A binder for the minor capsid protein from Methylobacteriaceae faced a mixed chemical problem. The site spread across strands, loops and a helix, with greasy and aromatic side chains lying among acids and bases. Covering such a surface means burying its nonpolar parts without stranding its charges away from water or a partner.

Target sequence: MRLDLLADFLELRGIGTPGIDIFEDQMPADCRTGVLLKLPLQGIDIDHELPGYFRGKVQAIVRAQKAEDGDRLAKRVMDALTLYRHGLVDKEGREVLFINHMRPKTLPIIYPRSEGNGKEWSINMDASYVLR

The starting design was a three-helix minibinder of 66 residues: GSRPLTTNELIDEFFDLQFQKLLKYAEENGLDLDDVEDYEEIGEAVEKLFSLEALKQFVREKKRQQ

Here is the predicted structure of the unmutated complex.
């Protein structure tokens, strides 16, 4: 999975800007409103019969100060990441990631932040995809 | 075509065919892939249509025919 391409895709959908309020792997502690994209720590299985094909999880974490704002942003992120047969291109216009399907496991899950103010919404996606 | 398809081409063919079945299933049952309220029923169809075993079986059979 290419989190950088998903972050760029969220920018195209009007969710935010990578490096400002869309982050990969780690979000700044002082960020008050934003989206974090993460992959599972356990890694992704390789199927030697199906080179380039992967099944994995993608997590998006929405941070917001007010519940209404976070609910709205979390829904937009979940809806934007719900994809069927969608190709994502690199900077050279090559389709390097093809998402067969990516869909949420549950509705967004709300947590208070362990540090700082505000709340976080966890969006847990199952993905089936090909890296080209 | 007359040439053998690569594994990657077969994977794409499988998902294209199964996606058309998913679209037909959704239409027949009044489901919308973009509606989160239909998410559970769509998800059950996705698990049946796109299982790893079904994909492997499709790829193996196609390679046998080539």
């Amino acid at each position: 999975m290419r989190l950088d391409l998903l972050a760029d895709f969220l920018e195209l959908r009007g969710i935010g800007t990578p490096g400002i309020d869309i982050f990969e792997d780690q979000m700044p502690a002082d960020c008050r409103t934003g989206v974090l994209l993460k992959l599972p720590l356990q890694g992704i299985d390789i199927d030697h019969e199906l080179p380039g094909y992967f099944r994995g999880k993608v997590q998006a974490i929405v941070r917001a100060q007010k519940a209404e704002d976070g609910d709205r942003l979390a829904k937009r992120v979940m809806d934007a990441l719900t994809l069927y047969r969608h190709g994502l291109v690199d900077k050279e216009g090559r389709e390097v990631l093809f998402i067969n399907h990516m869909r949420p496991k549950t509705l967004p899950i709300i947590y208070p932040r362990s540090e700082g103010n505000g709340k976080e919404w966890s969006i847990n996606m199952d993905a089936s995809y090909v890296l080209r | 075509g007359s040439r053998p398809l690569t594994t990657n081409e077969l994977i794409d063919e499988f998902f294209d065919l199964q996606f058309q079945k998913l679209l037909k299933y959704a239409e027949e049952n009044g489901l919308d892939l973009d509606d989160v309220e239909d998410y559970e029923e769509i998800g059950e169809a996705v698990e049946k249509l796109f299982s790893l075993e079904a994909l492997k079986q499709f790829v193996r059979e196609k390679k046998r025919q080539q």

All structures and binding changes described here came from a prediction model, and none was measured at the bench. Each candidate carried edits to the binder and was compared with the parent, the best design up to that point.

## Candidate 1: position 13

The first edit put glutamine in place of Glu13, a first-helix residue with no steady target contact. It was predicted to be harmless, and the parent was retained. Glutamine found no partner either, so this charge probably mattered little to recognition.

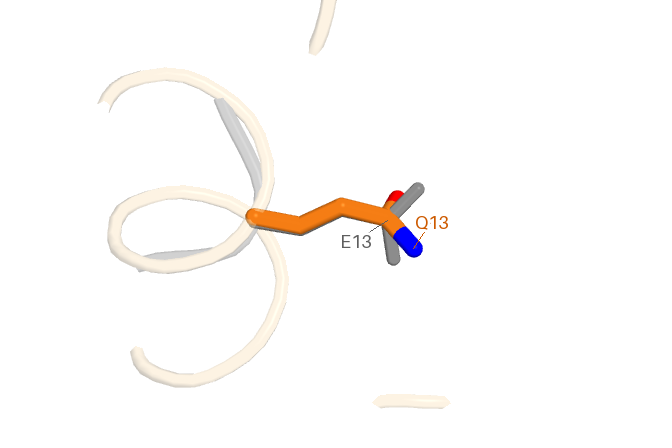
Glutamine in place of Glu13, with no target residue near enough to draw; close-ups show old side chains gray, new ones orange and target residues blue. Only one of the repeated predictions is pictured each time, with dashes for its possible hydrogen bonds; the text goes by what most predictions agree on, which may be fewer bonds.

## Candidate 2: position 36

Serine went in place of Val36, which lay in the second helix against the target's Met78 and Leu107. The candidate was predicted to bind better and became the parent.

Serine only grazed the target's Lys75, Met78 and Asp79, but other binder residues found new partners. Tyr39 traded a backbone hydrogen bond to the target's Arg103 for a hydrogen bond to its Asp79, and Glu47 formed a salt bridge with that arginine. The smaller residue may have let the helix settle more favorably.

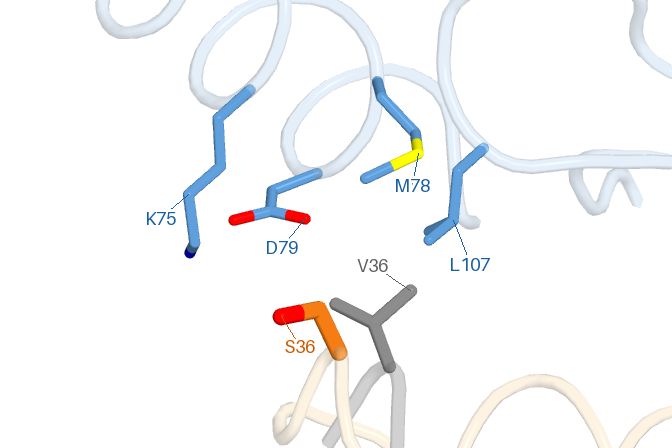
Serine in place of Val36, with the target's Lys75, Met78, Asp79 and Leu107.

## Candidate 3: position 39

Alanine was tried in place of Tyr39, which rested on the target's Met78, Thr82 and Pro104 and hydrogen-bonded to Asp79. This was computed to be unfavorable. Only the Pro104 contact survived, presumably because a methyl group could neither span the patch nor supply a hydrogen bond.

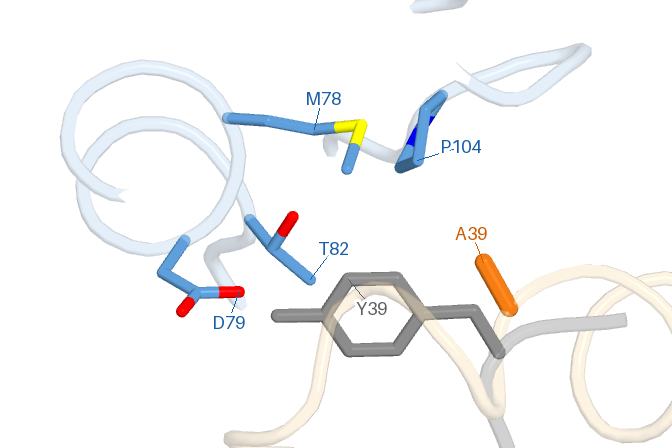
Alanine in place of Tyr39, with the target's Met78, Asp79, Thr82 and Pro104.

## Candidate 4: positions 37, 39 and 42

These second-helix edits were aspartate in place of the noncontacting Glu37, phenylalanine in place of Tyr39, and valine in place of Ile42, which brushed the target's Tyr84. The combination was inferior by the score.

Phenylalanine kept the target's Met78 and Pro104 but lost Thr82 and Asp79. Valine met the target's Arg103, whose salt bridge with binder Glu47 disappeared. The missing hydroxyl was a plausible cause, though it was not tested alone.

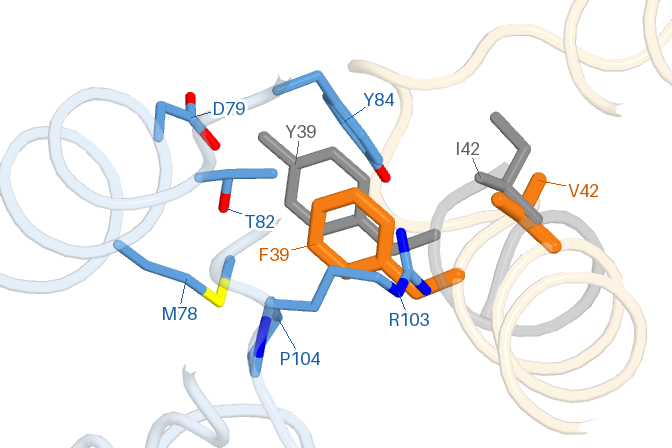
Phenylalanine in place of Tyr39 and valine in place of Ile42, with the target's Met78, Asp79, Thr82, Tyr84, Arg103 and Pro104.

## Candidate 5: positions 11, 39 and 47

Leucine went in place of Ile11, which touched the target's Leu50 and Tyr53, with tryptophan in place of Tyr39 and glutamine in place of Glu47, the partner of the target's Arg103. Predicted binding was far worse.

Tryptophan reached the target's Thr106 and Leu107 but made no bond to Asp79. Leucine lost the target's Leu50, and glutamine had no steady partner. The broader ring apparently could not offset these combined losses.

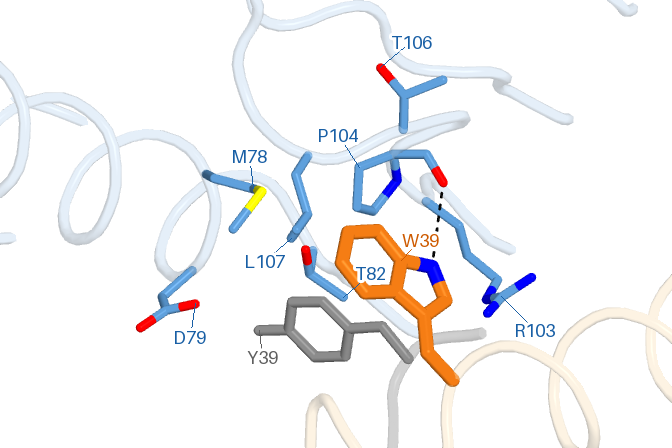
Tryptophan in place of Tyr39, with the target's Met78, Asp79, Thr82, Arg103, Pro104, Thr106 and Leu107.

## Candidate 6: positions 43, 52 and 56

Alanine was put in place of Gly43, which skimmed the target's Arg103. The third helix received phenylalanine in place of Leu52, a neighbor of the target's Arg55, and glutamate in place of Lys56, which paired with the target's Asp47 and Glu49. The set was predicted to be very harmful.

Phenylalanine touched more of the target, but glutamate now faced the acids that lysine had complemented. Repulsion was the likeliest explanation among these edits.

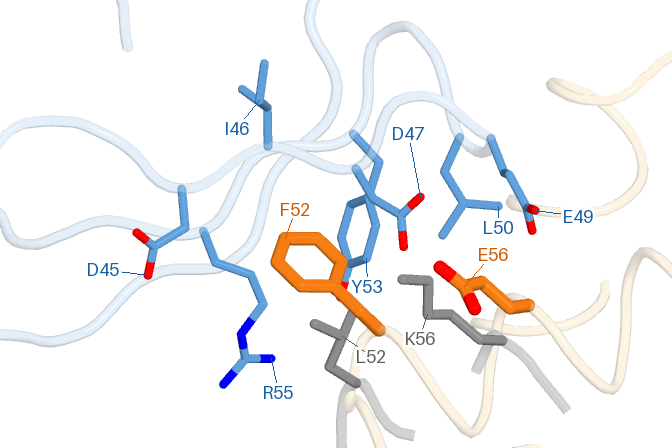
Phenylalanine in place of Leu52 and glutamate in place of Lys56, with the target's Asp45, Ile46, Asp47, Glu49, Leu50, Tyr53 and Arg55.

## Candidate 7: positions 39, 52 and 56

This candidate had asparagine in place of Tyr39, methionine in place of Leu52 and arginine in place of Lys56, altering contacts around the target's Met78, Arg55 and acidic loop, respectively. It was far inferior by the score.

Asparagine hydrogen-bonded to the target's Arg103 and Pro104 backbone, methionine added Tyr53, and arginine paired with Asp47 but not Glu49. The new polar bonds seemed poor compensation for the lost ring, although all three edits remained suspect.

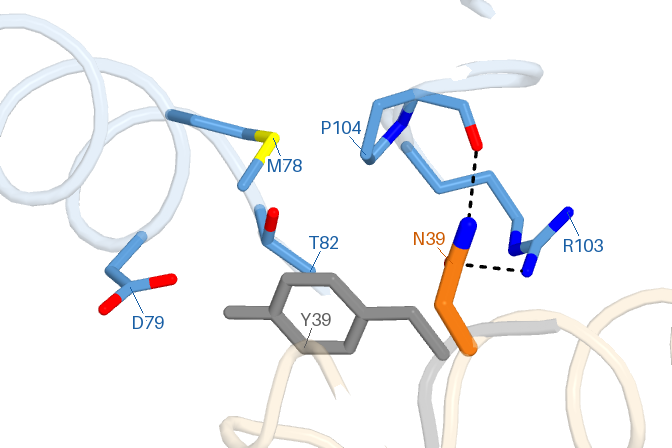
Asparagine in place of Tyr39, with the target's Met78, Asp79, Thr82, Arg103 and Pro104.

## Candidate 8: positions 15, 16 and 47

Tyrosine went in place of Phe15, which lay on the target's Tyr53 and Asn100. Asparagine in place of Asp16 and leucine in place of Glu47 removed acids paired with the target's Arg85 and Arg103. The result was computed to be strongly unfavorable.

The model could not place this binder reliably, so no new contacts could be read. Losing both acids may have weakened its hold.

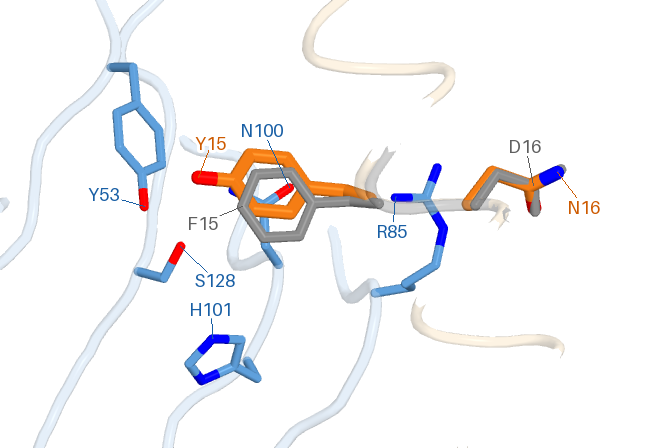
Tyrosine in place of Phe15 and asparagine in place of Asp16, laid onto the parent's pose, with the target's Tyr53, Arg85, Asn100, His101 and Ser128.

## Candidate 9: positions 19, 33 and 38

Leucine stood in place of Phe19 and proline in place of the loop residue Leu33, both neighbors of the target's Tyr84. Histidine went in place of the noncontacting Asp38. This design was predicted to bind much worse.

Leucine preserved contact with the target's Tyr84 and Arg85, while proline and histidine made no steady contact. Thinner cover over Tyr84, or a loop constrained by proline, might have been responsible.

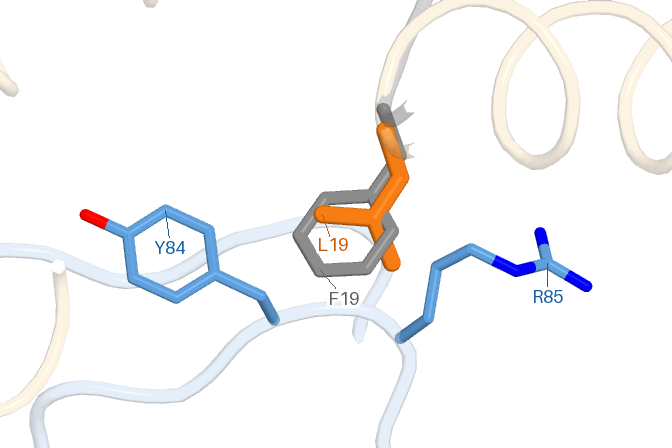
Leucine in place of Phe19, with the target's Tyr84 and Arg85.

## Candidate 10: position 39

The sole edit was histidine in place of Tyr39, the partner of the target's Met78, Asp79, Thr82 and Pro104. It was predicted to be harmful. Of those partners, histidine kept only Pro104, adding a backbone hydrogen bond to the target's Arg103, while binder Glu47 lost its salt bridge. Tyrosine's reach and hydroxyl appeared to matter beyond aromaticity alone.

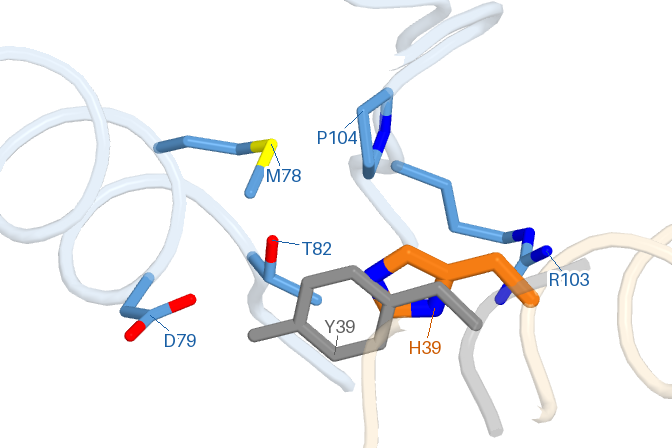
Histidine in place of Tyr39, with the target's Met78, Asp79, Thr82, Arg103 and Pro104.

## Candidate 11: position 33

With alanine in place of Leu33, the loop gave up a side chain that leaned on the target's Tyr84. The edit was computed to be highly unfavorable. A backbone hydrogen bond to Tyr84 replaced the packing, binder Tyr39 left the target's Thr82, and binder Glu47 left Arg103. Nonpolar bulk here probably helped seat the adjoining helix.

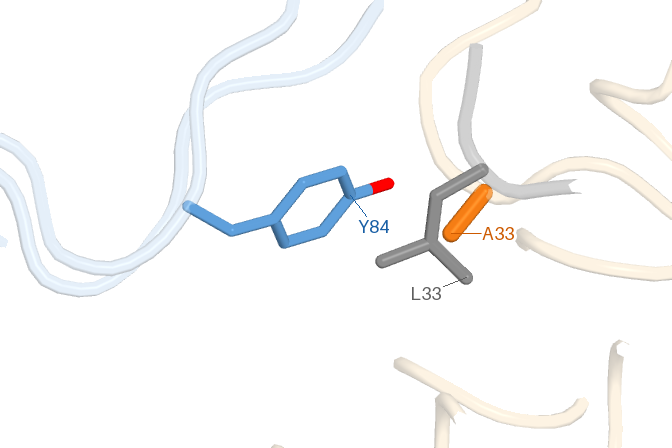
Alanine in place of Leu33, with the target's Tyr84.

## Candidate 12: positions 52, 55 and 60

The third helix took tyrosine in place of Leu52, alanine in place of Leu55 and leucine in place of Arg60. The old residues met the target's Arg55, its Leu50 and Tyr53, and its Glu49, respectively. By the score, the candidate was greatly inferior.

Tyrosine gained packing and a hydrogen bond to the target's Asp47. However, alanine lost contact, and leucine offered Glu49 no countercharge. Those losses likely outweighed the gain.

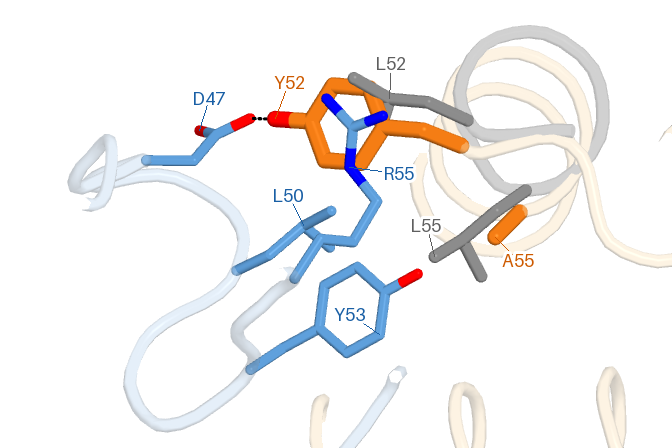
Tyrosine in place of Leu52 and alanine in place of Leu55, with the target's Asp47, Leu50, Tyr53 and Arg55.

## Candidate 13: positions 8, 46 and 60

Arginine went in place of Asn8, which grazed the target's Pro51, and methionine in place of Val46, which rested on its His101 and Arg103. Lysine went in place of Arg60, the partner of the target's Glu49. Binding was predicted to be worse.

Arginine bonded to the Pro51 backbone and methionine reached the target's Tyr84, but the salt bridges from binder positions 47 and 60 vanished, which may explain the decline.

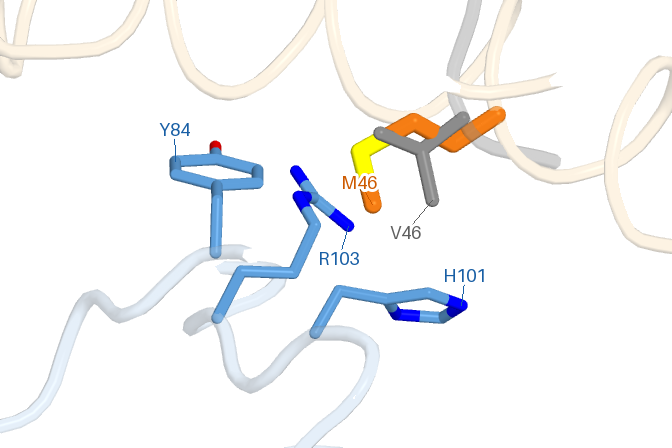
Methionine in place of Val46, with the target's Tyr84, His101 and Arg103.

## Candidate 14: position 46

Arginine alone was placed at the target's His101 and Arg103, in place of Val46. This was predicted to be severely harmful. The new positive charge sat beside Arg103, and binder Tyr39 lost the target's Met78, Asp79 and Thr82. Repulsion and extra bulk plausibly displaced the second helix.

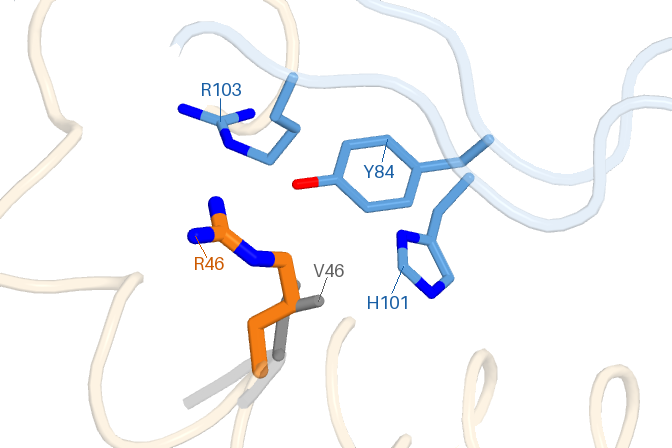
Arginine in place of Val46, with the target's Tyr84, His101 and Arg103.

## Candidate 15: positions 34, 38 and 50

Tyrosine went in place of the loop's Asp34 and histidine in place of Asp38, neither of which had a steady partner. Methionine went in place of Phe50, which touched the target's His101. The edits were computed to be favorable, and all three passed into the new parent.

Tyrosine packed against the target's Tyr84, methionine maintained the His101 contact, and histidine stayed clear. Added cover for Tyr84 was an attractive explanation, but no edit was tested separately.

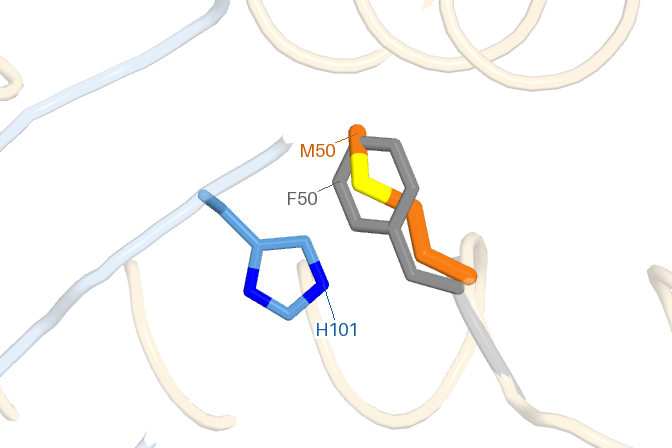
Methionine in place of Phe50, with the target's His101.

## Candidate 16: positions 15, 16 and 46

The edits were isoleucine in place of Phe15, tryptophan in place of Asp16 and leucine in place of Val46. The old residues engaged the target's Tyr53 and Asn100, its Arg85, and its His101 and Arg103, respectively. The candidate proved inferior by the score.

Isoleucine lost Tyr53, and leucine shifted from Arg103 to the target's Tyr84. Tryptophan lay against Arg85, which lost its salt bridges to binder positions 12 and 16. Packing was probably a poor substitute for those charges.

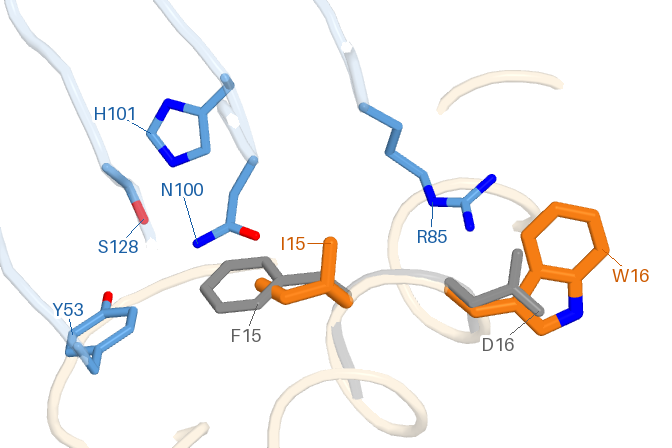
Isoleucine in place of Phe15 and tryptophan in place of Asp16, with the target's Tyr53, Arg85, Asn100, His101 and Ser128.

## Candidate 17: position 37

Aspartate in place of Glu37, which had no lasting target contact, was now tried alone. It was predicted to be harmless, leaving the parent unchanged. The shorter acid also stayed off the target, suggesting that the other edits accounted for candidate 4's decline.

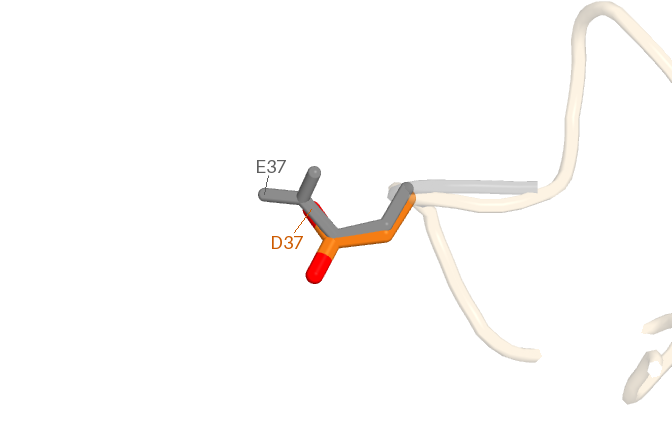
Aspartate in place of Glu37, with no target residue close enough to draw.

## Candidate 18: position 33

Valine went in place of Leu33, beside the target's Tyr84. Predicted binding stayed about the same, and the edit was not adopted. Unlike alanine in the earlier parent, valine kept the packing, so a smaller branched group seemed sufficient.

Binder Tyr39 nevertheless lost the target's Met78, Asp79 and Thr82 while the first helix gained contacts. The contacts alone did not explain why this cost nothing.

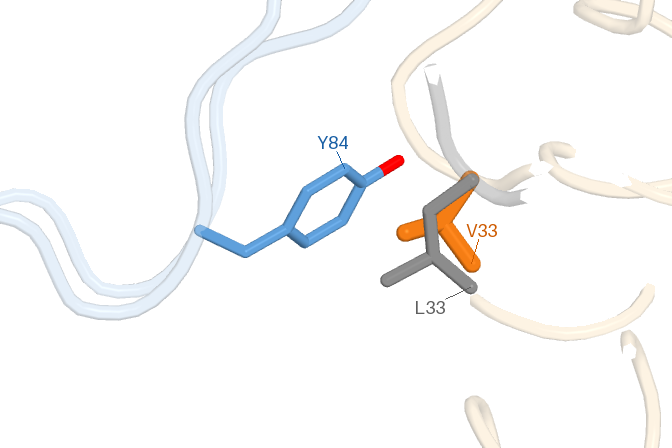
Valine in place of Leu33, with the target's Tyr84.

## Candidate 19: positions 22, 52 and 55

Isoleucine was put in place of Leu22, phenylalanine in place of Leu52 and glutamate in place of Leu55. These leucines touched the target's Tyr84, its Arg55, and its Leu50 and Tyr53, respectively. The design was predicted to bind far worse.

Isoleucine lost contact, phenylalanine spread further, and binder Tyr39 slipped from its patch. Glutamate hydrogen-bonded to the target's Tyr53, but putting a charge against its Leu50 may have been costly.

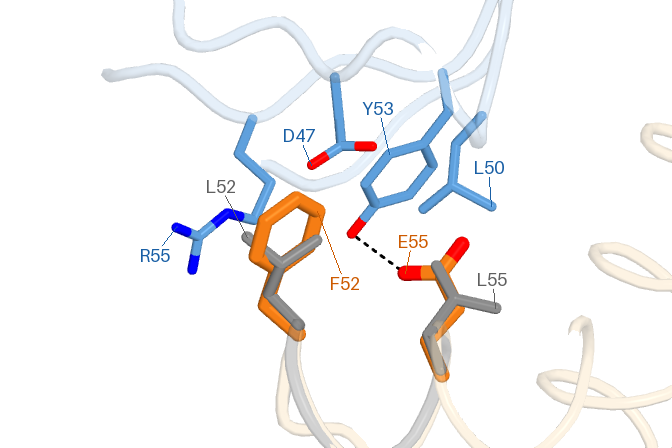
Phenylalanine in place of Leu52 and glutamate in place of Leu55, with the target's Asp47, Leu50, Tyr53 and Arg55.

## What the site asked of a binder

Candidate 15 was the best design, confidently modelled and predicted to bind far better than the start. It carried Tyr34, Ser36, His38 and Met50.

Final sequence: GSRPLTTNELIDEFFDLQFQKLLKYAEENGLDLYDSEHYEEIGEAVEKLMSLEALKQFVREKKRQQ

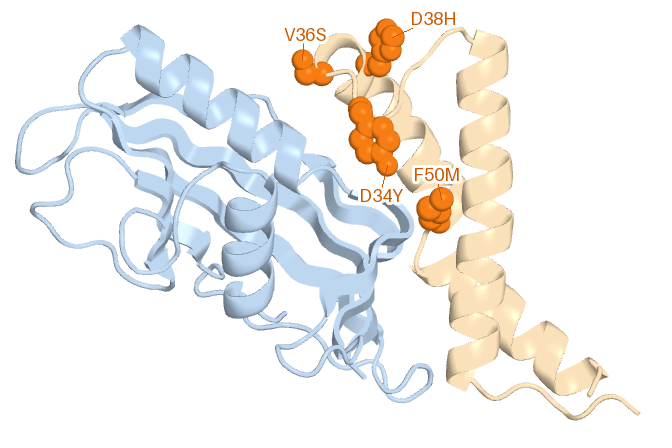
The final complex, with the target pale blue, the binder pale orange and side chains that differ from the start as orange spheres.

The predictions favored nonpolar cover for two regions. Binder Ile11, Phe15, Leu55 and Val59 covered the target's Leu50 and Tyr53, while Phe19, Leu22, Leu33 and Tyr34 gathered around its Tyr84. Position 33 accepted leucine or valine. Along the second helix, the model preferred serine to valine at 36, tyrosine at 39 to span the target's Met78 and bond to its Asp79, and a compact, uncharged residue at 46.

Complementary charges completed the favored pattern: binder Asp12 and Asp16 for the target's Arg85, Glu47 for its Arg103, and Lys56 and Arg60 for its acidic loop at Asp47 and Glu49. Much of this evidence came from combined edits.

The predictions argued against alanine at 33, replacing Tyr39, putting like charges together, and trading salt bridges for bulk. Larger residues at binder position 52 touched more of the target, yet never rescued a candidate that had given up contacts elsewhere.